Tuning a nanobody against CyaY

A tryptophan sits among the beta strands of the iron-sulfur cluster assembly protein CyaY from Neisseriaceae, with histidines, isoleucines and a glutamate nearby. This surface is the site for our nanobody design.

The target sequence: MMTESEFLQHSDRLFAHIEDKIDEAGLDFDCRLAGNVLTIEADDGTQIIVNRHTPNQELWIAAKSGGYHFSHQNGAWLATRDGSEFFAVLNQALSAAAGETAEIPPFSG

The starting nanobody: QVQLQESGGGLVQAGGSLRLSCTTSGRISDIKTMSWFRQAPGEEREFVGAIILPVDGTDYADSVKGRFTISRDNAKNTFYLQMNSLKTEDTAVYYCAADYGLFGDSERDVDYWGQGTQVTVSS

Predicted structure:
């Protein structure tokens, strides 16, 4: 289990990674980070929201396909409902919003 | 405060359809998630489905996917649960729920509950 400070530092770097890799890959999304909420918006206004939930030390993804809560387990962010890996879920949401394959590499820390 | 009132419950034969309504009032502008839960006698309350308003997304429990649909009418401040192909195991009290968070598939995350409406599916 991370300390709160470790969780905040790790998730800050994860948010930066997401923004950087979306830009680096030339994906057509606009990213806006405000506090605990990273909003990823496609050209048509479709949104994907990545939220940091500090009290539970979770990351959350909300997309048209539904909502996902992730806890950190042995170096990976895994969905509490079904064990899906965070970037697998994020990439599915990005691809659905783009209408074509749109993926970024996982964050290694 | 937010107030939720369910209606539309009743007795229906298996294979039939029923539409539940959840009328909302009060300070509803900050609600992020509206959801339906259900509880059969002697069982824990279980998630049925949700609409996540900022992303216009929907999520459903596996047991109801393809049979139940959540929709909304913002002009009437009303959420609906359309239930098709009903089975006897769908018999339960159905609760509307509202949440300031982005995803409320756990009753622990719910900020407001309705009073519930009984759905009984006969064989």
């Amino acid at each position: 289990m991370m300390t709160e400070s470790e969780f905040l530092q790790h998730s800050d770097r994860l948010f930066a990674h997401i923004e950087d890799k979306i830009d680096e890959a030339g994906l057509d999304f606009d990213c806006r980070l405000a506090g605990n909420v990273l909003t990823i918006e496609a050209d048509d206004g479709t949104q994907i929201i990545v939220n940091r939930h500090t009290p539970n030390q979770e990351l959350w993804i909300a997309a048209k396909s539904g909502g996902y809560h992730f806890s950190h387990q042995n170096g990976a962010w895994l969905a509490t409902r079904d064990g899906s890996e965070f970037f697998a879920v994020l990439n599915q949401a990005l691809s659905a919003a783009a209408g074509e394959t749109a993926e970024i590499p996982p964050f290694s820390g | 405060q937010v107030q939720l009132q369910e209606s539309g419950g009743g007795l229906v034969q298996a294979g039939g359809s029923l539409r539940l309504s959840c009328t909302t009032s009060g300070r509803i502008s900050d609600i992020k998630t509206m959801s339906w839960f259900r509880q059969a006698p002697g069982e824990e309350r279980e998630f049925v489905g949700a609409i996540i308003l900022p992303v216009d997304g929907t999520d459903y429990a596996d047991s109801v996917k393809g049979r139940f649909t959540i929709s909304r009418d913002n002009a009437k401040n009303t959420f609906y649960l359309q239930m098709n192909s009903l089975k006897t195991e769908d018999t339960a009290v159905y609760y509307c729920a509202a949440d300031y968070g982005l995803f409320g598939d756990s009753e622990r995350d719910v900020d407001y509950w309705g009073q519930g409406t009984q759905v009984t599916v006969s064989s």

Every structure and every shift in binding described here comes from computation, not experiment. Residues are numbered sequentially along each chain, without an antibody numbering scheme.

At the start, the binder's CDR2 loop makes most of the contacts. Its V55 nestles against target Q47, I49, A62 and A63, while its I52 and D59 rest on target G66. Binder T58 shares a backbone hydrogen bond with target K64, and binder D59 forms a salt bridge with target R81. From CDR3, L102 meets target N51 and F103 lies against target G67 and H69. Each step makes one or more swaps in the parent, the best binder so far.

What does D56Y do in CDR2? Prediction: the variant ranks lower. The aspartate only grazes target K64, yet with a bulky, neutral tyrosine there, the nanobody cannot be placed reliably. So faint a contact does little to explain the loss.

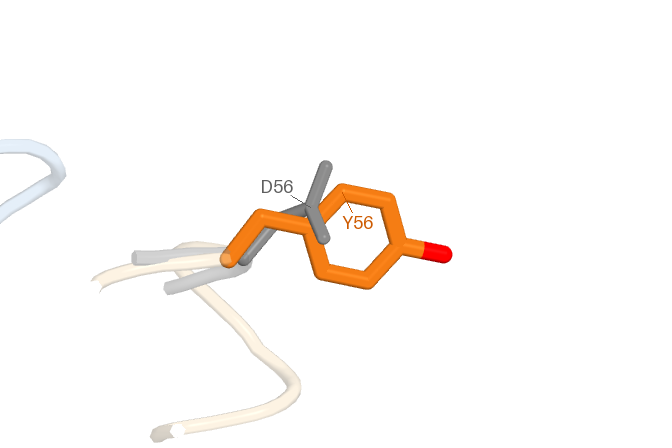
D56Y, with the old side chain gray and the new one orange; target residues, blue in other close-ups, are too distant to appear. Here and below, any dashes link polar atoms that lie close in one sampled model; the text counts only contacts that most of the models share.

How does G57I fare next door? Prediction: binding is greatly reduced. The glycine lightly brushes target A63 and K64, and the isoleucine variant has no dependable pose. Glycine has no side chain, so a branched one may simply not fit.

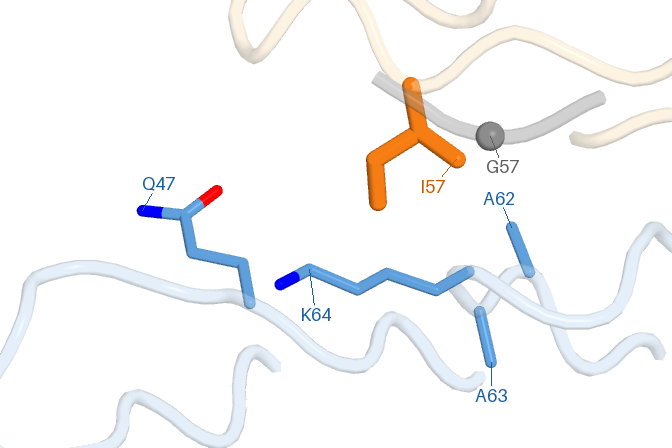
G57I beside target Q47, A62, A63 and K64.

What about G101M in CDR3? Prediction: the nanobody binds more tightly. The glycine has no lasting contact, whereas methionine lies against target H53 and W60. Its flexible, nonpolar chain and polarizable sulfur probably suit those aromatic rings. This variant becomes the parent.

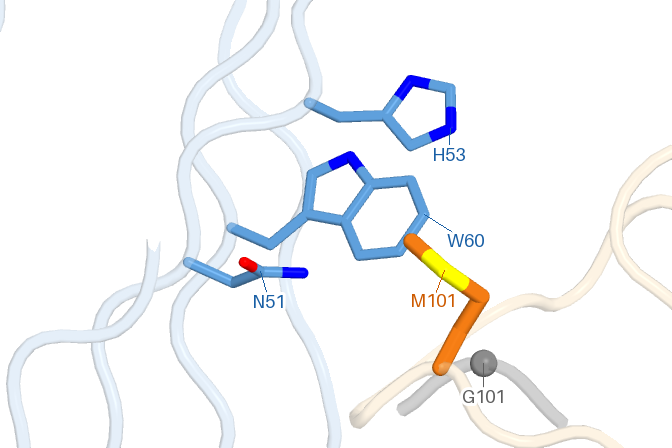
G101M with target N51, H53 and W60.

What does G57I do with M101 in place? Prediction: it again ranks far lower. The glycine's light touch on target A63 and K64 gives way to an uncertain placement of the whole binder. The added CDR3 contacts apparently cannot compensate.

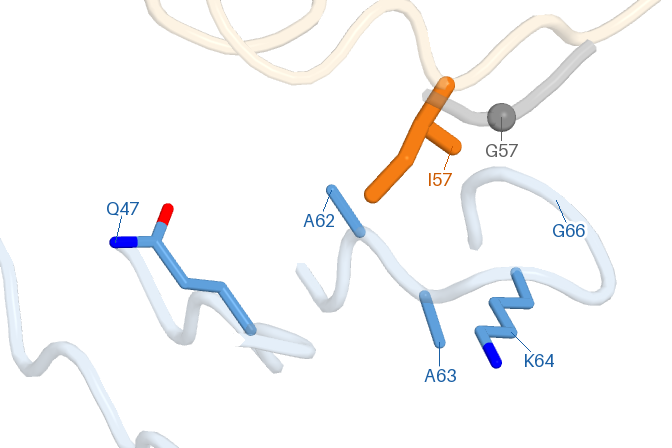
G57I near target Q47, A62, A63, K64 and G66.

How does CDR3 take D109S? Prediction: the variant is inferior by the score. The aspartate skims target H53 and W60, while the shorter, uncharged serine makes no steady contact. Binder L102 also loses its contact with target N51, suggesting that D109 helps position the loop. The aspartate stays.

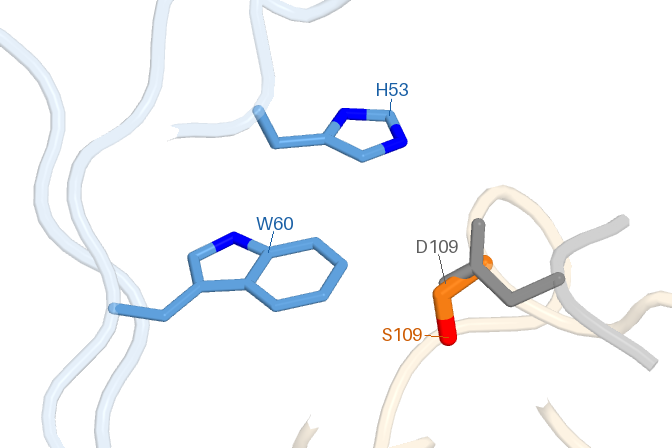
D109S with target H53 and W60.

What follows from S106R in the same loop? Prediction: binding is improved. Serine has no consistent partner, but arginine forms a salt bridge with target E58 and leans on target H69. Its length and positive tip seem well matched to an acid beside a ring.

Its neighbors gain too: binder L102 reaches target W60, binder D105 hydrogen-bonds to target H69, and binder R108 also pairs with target E58. The benefit may therefore be spread across the loop. S106R joins G101M in the parent.

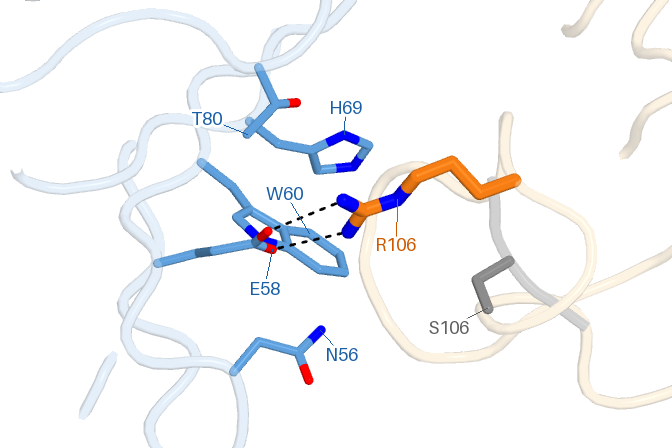
S106R among target N56, E58, W60, H69 and T80.

Back in CDR2, what does G57A do? Prediction: the design binds more weakly. Where glycine just brushes target A63 and K64, alanine presses against K64, but the backbone hydrogen bond between that residue and binder T58 disappears. Even a methyl group may be enough to push the two backbones apart.

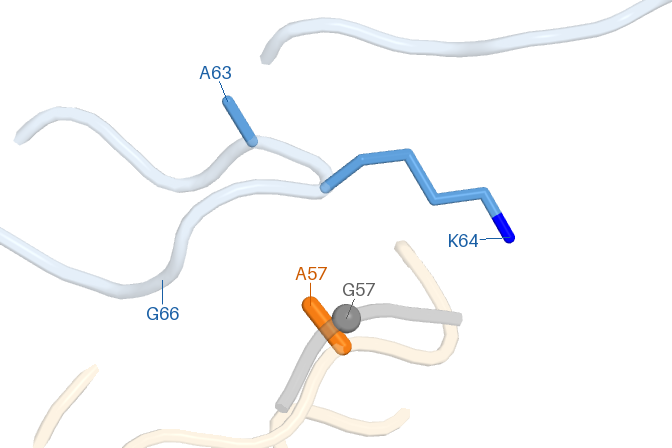
G57A beside target A63, K64 and G66.

What happens with F103D in CDR3? Prediction: it ranks below the parent. The phenylalanine covers target G67 and H69 and, in this parent, makes a backbone hydrogen bond to H69. Aspartate retains only the packing against H69. Binder D59 also loses a hydrogen bond to the target G67 backbone, and binder L102 leaves target W60. A small, charged group seems a poor substitute for a broad ring.

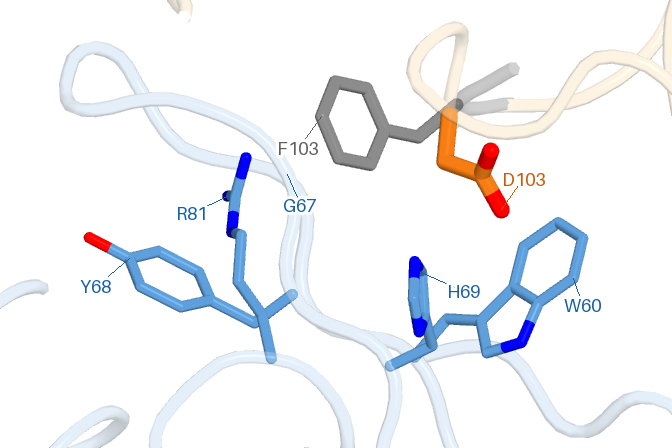
F103D with target W60, G67, Y68, H69 and R81.

How does V55I+D59E+F103R fare across both loops? Prediction: binding is much weaker. In the parent, V55 fills the patch around target I49, D59 engages target G66, G67 and R81, and F103 covers target G67 and H69. The variant has no trustworthy pose. Extra bulk, a longer acid or a new positive charge could each be responsible.

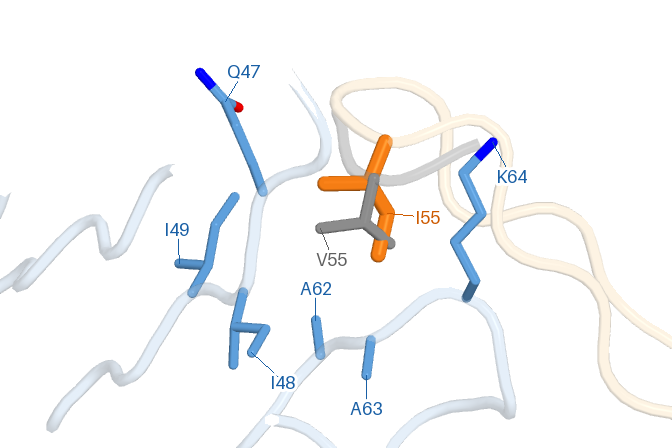
V55I with target Q47, I48, I49, A62, A63 and K64.

And F103N alone? Prediction: binding is reduced. Asparagine still touches target G67 and H69 and adds W60, but the backbone hydrogen bond to H69 goes. As with aspartate, binder D59 loses its bond to target G67 and binder L102 leaves target W60. Since a neutral replacement also ranks lower, the missing ring is a likelier cause than charge alone.

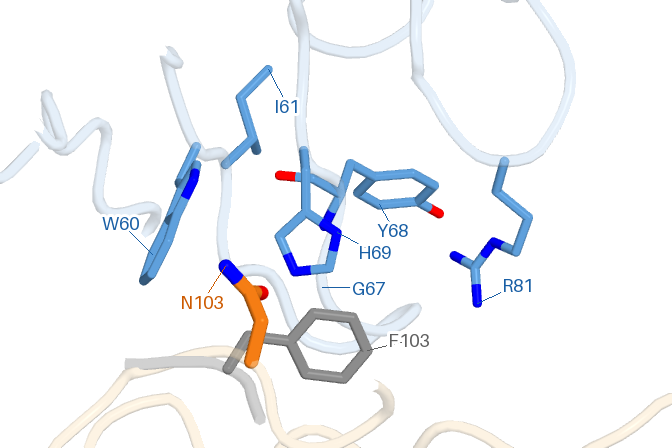
F103N near target W60, G67, Y68 and H69.

What comes of I52Q+F103Y+R106T? Prediction: the variant is far inferior by the score. The parent's I52 rests on target A62 and G66, its F103 on target G67 and H69, and its R106 pairs with target E58. No reliable complex emerges after the swaps. Threonine cannot form that salt bridge, but the other two swaps add polarity at packed positions, so the blame cannot be assigned.

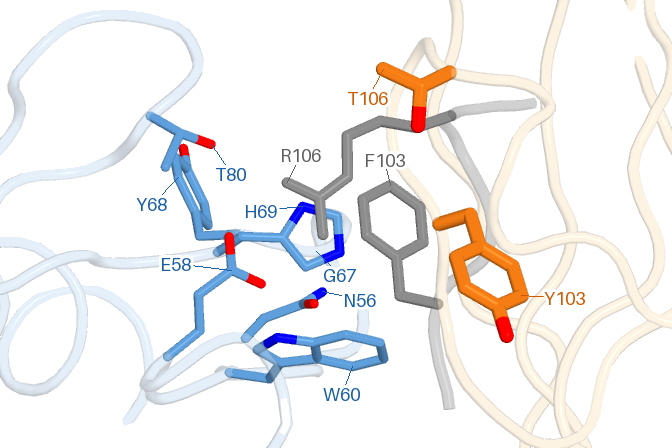
F103Y+R106T overlaid on the parent's pose, near target E58, W60, G67 and H69.

What does D99G+L102I+R108E do to CDR3? Prediction: the design ranks higher. Position 99 has no steady contact before or after, and isoleucine at 102 meets the same target residues as leucine: I49, N51, W60 and A62. Position 108 gives up its salt bridge to target E58, and binder F103 loses its backbone hydrogen bond to target H69. These contacts do not explain the gain, and no single swap can claim it. All three enter the parent.

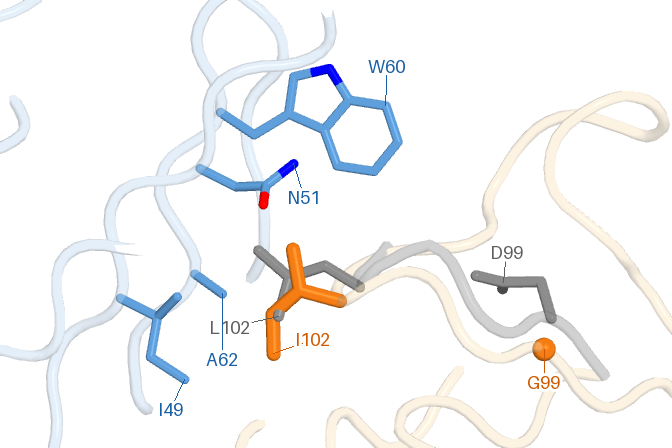
D99G+L102I with target I49, N51, W60 and A62.

How about P54D+V55A+R106S? Prediction: binding drops sharply. The parent's P54 and V55 both lie against target I49, and its R106 engages target E58 and H69. The variant's placement is uncertain. Putting a charge by a nonpolar patch, shrinking the valine and removing a salt bridge may all contribute.

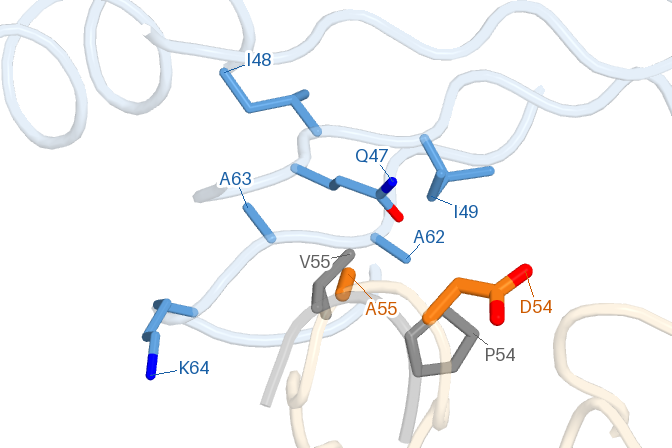
P54D+V55A near target Q47, I49, A62 and A63.

What is the effect of G57Q? Prediction: it ranks far below the parent. Glycine sits lightly against target A63 and K64, while glutamine leaves the nanobody without a settled pose. A flexible, polar side chain thus fares much like isoleucine, which points to size or backbone shape.

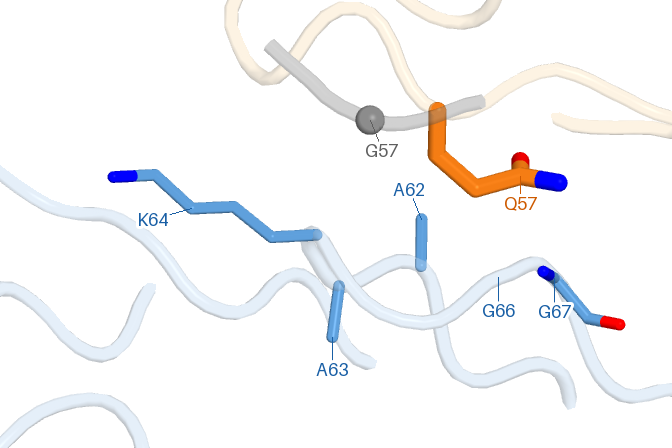
G57Q with target A62, A63, K64, G66 and G67.

And G57L? Prediction: the nanobody binds far more weakly. Leucine branches farther from the backbone than isoleucine, yet replacing the glycine beside target A63 and K64 again yields no convincing complex.

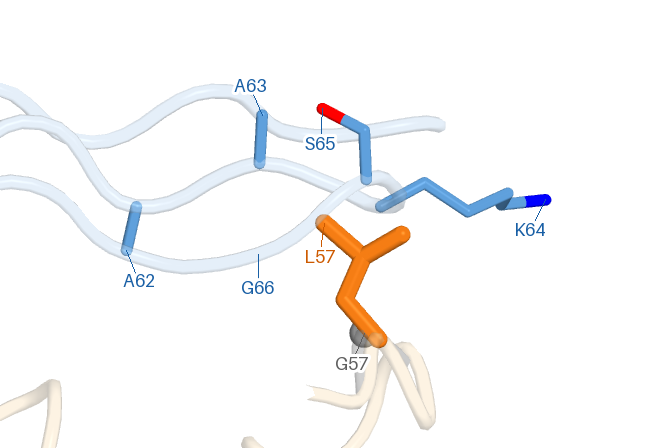
G57L overlaid on the parent's pose, beside target A62 through G66.

Where does P54I+G57E+R106H land? Prediction: it ranks much lower. The swaps alter the proline on target I49, the glycine by target A63 and K64, and the arginine on target E58 and H69, and no dependable pose remains. Losing G57 could be enough, judging by earlier steps, though a mostly neutral histidine is also unlikely to keep the salt bridge.

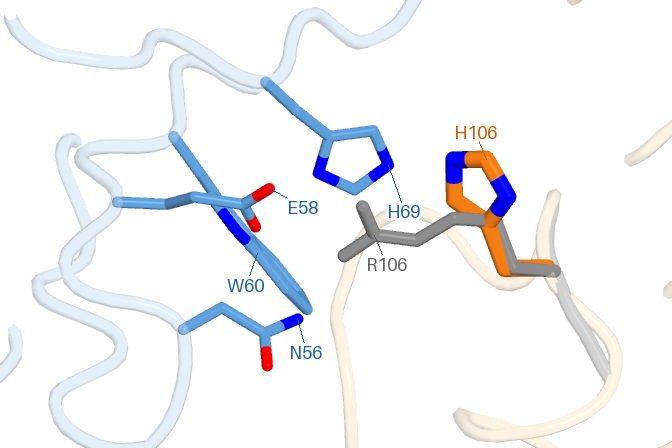
R106H overlaid on the parent's pose, with target N56, E58, W60 and H69.

The best design carries D99G+G101M+L102I+S106R+R108E, all in CDR3. It ranks far higher than the start, and its interface is predicted with moderate confidence.

Its sequence: QVQLQESGGGLVQAGGSLRLSCTTSGRISDIKTMSWFRQAPGEEREFVGAIILPVDGTDYADSVKGRFTISRDNAKNTFYLQMNSLKTEDTAVYYCAAGYMIFGDREEDVDYWGQGTQVTVSS

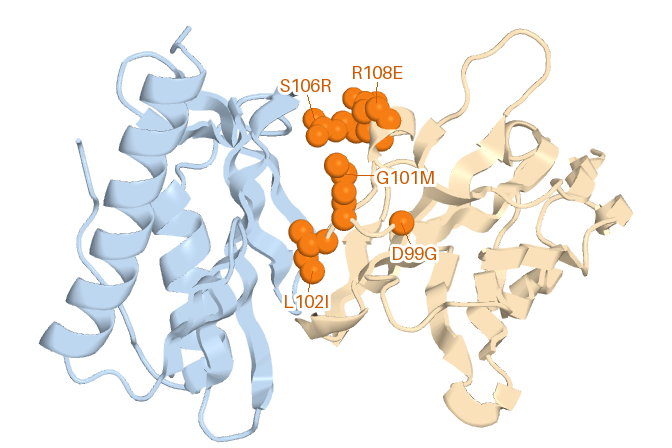
The final complex, with the target pale blue, the binder pale orange and side chains that differ from the start as orange spheres.

Against this face of CyaY, the predictions favor a CDR3 that covers the aromatic residues and reaches the nearby acid. That means a flexible nonpolar side chain at 101 for target H53 and W60, a branched one at 102 for target I49 and W60, phenylalanine at 103 over target G67 and H69, and a long positive side chain at 106 for target E58. Binder D105 and D109 add contacts with target H69 and W60, respectively.

In CDR2, they favor the starting arrangement: nonpolar I52, P54 and V55 against the target's strands, the T58 backbone bonded to target K64, and acidic D59 facing target R81, although no step tests these singly. The swaps to avoid are small polar residues at binder position 103, tyrosine at 56, serine at 109 and, above all, a side chain at 57, where every replacement tried reduces predicted binding.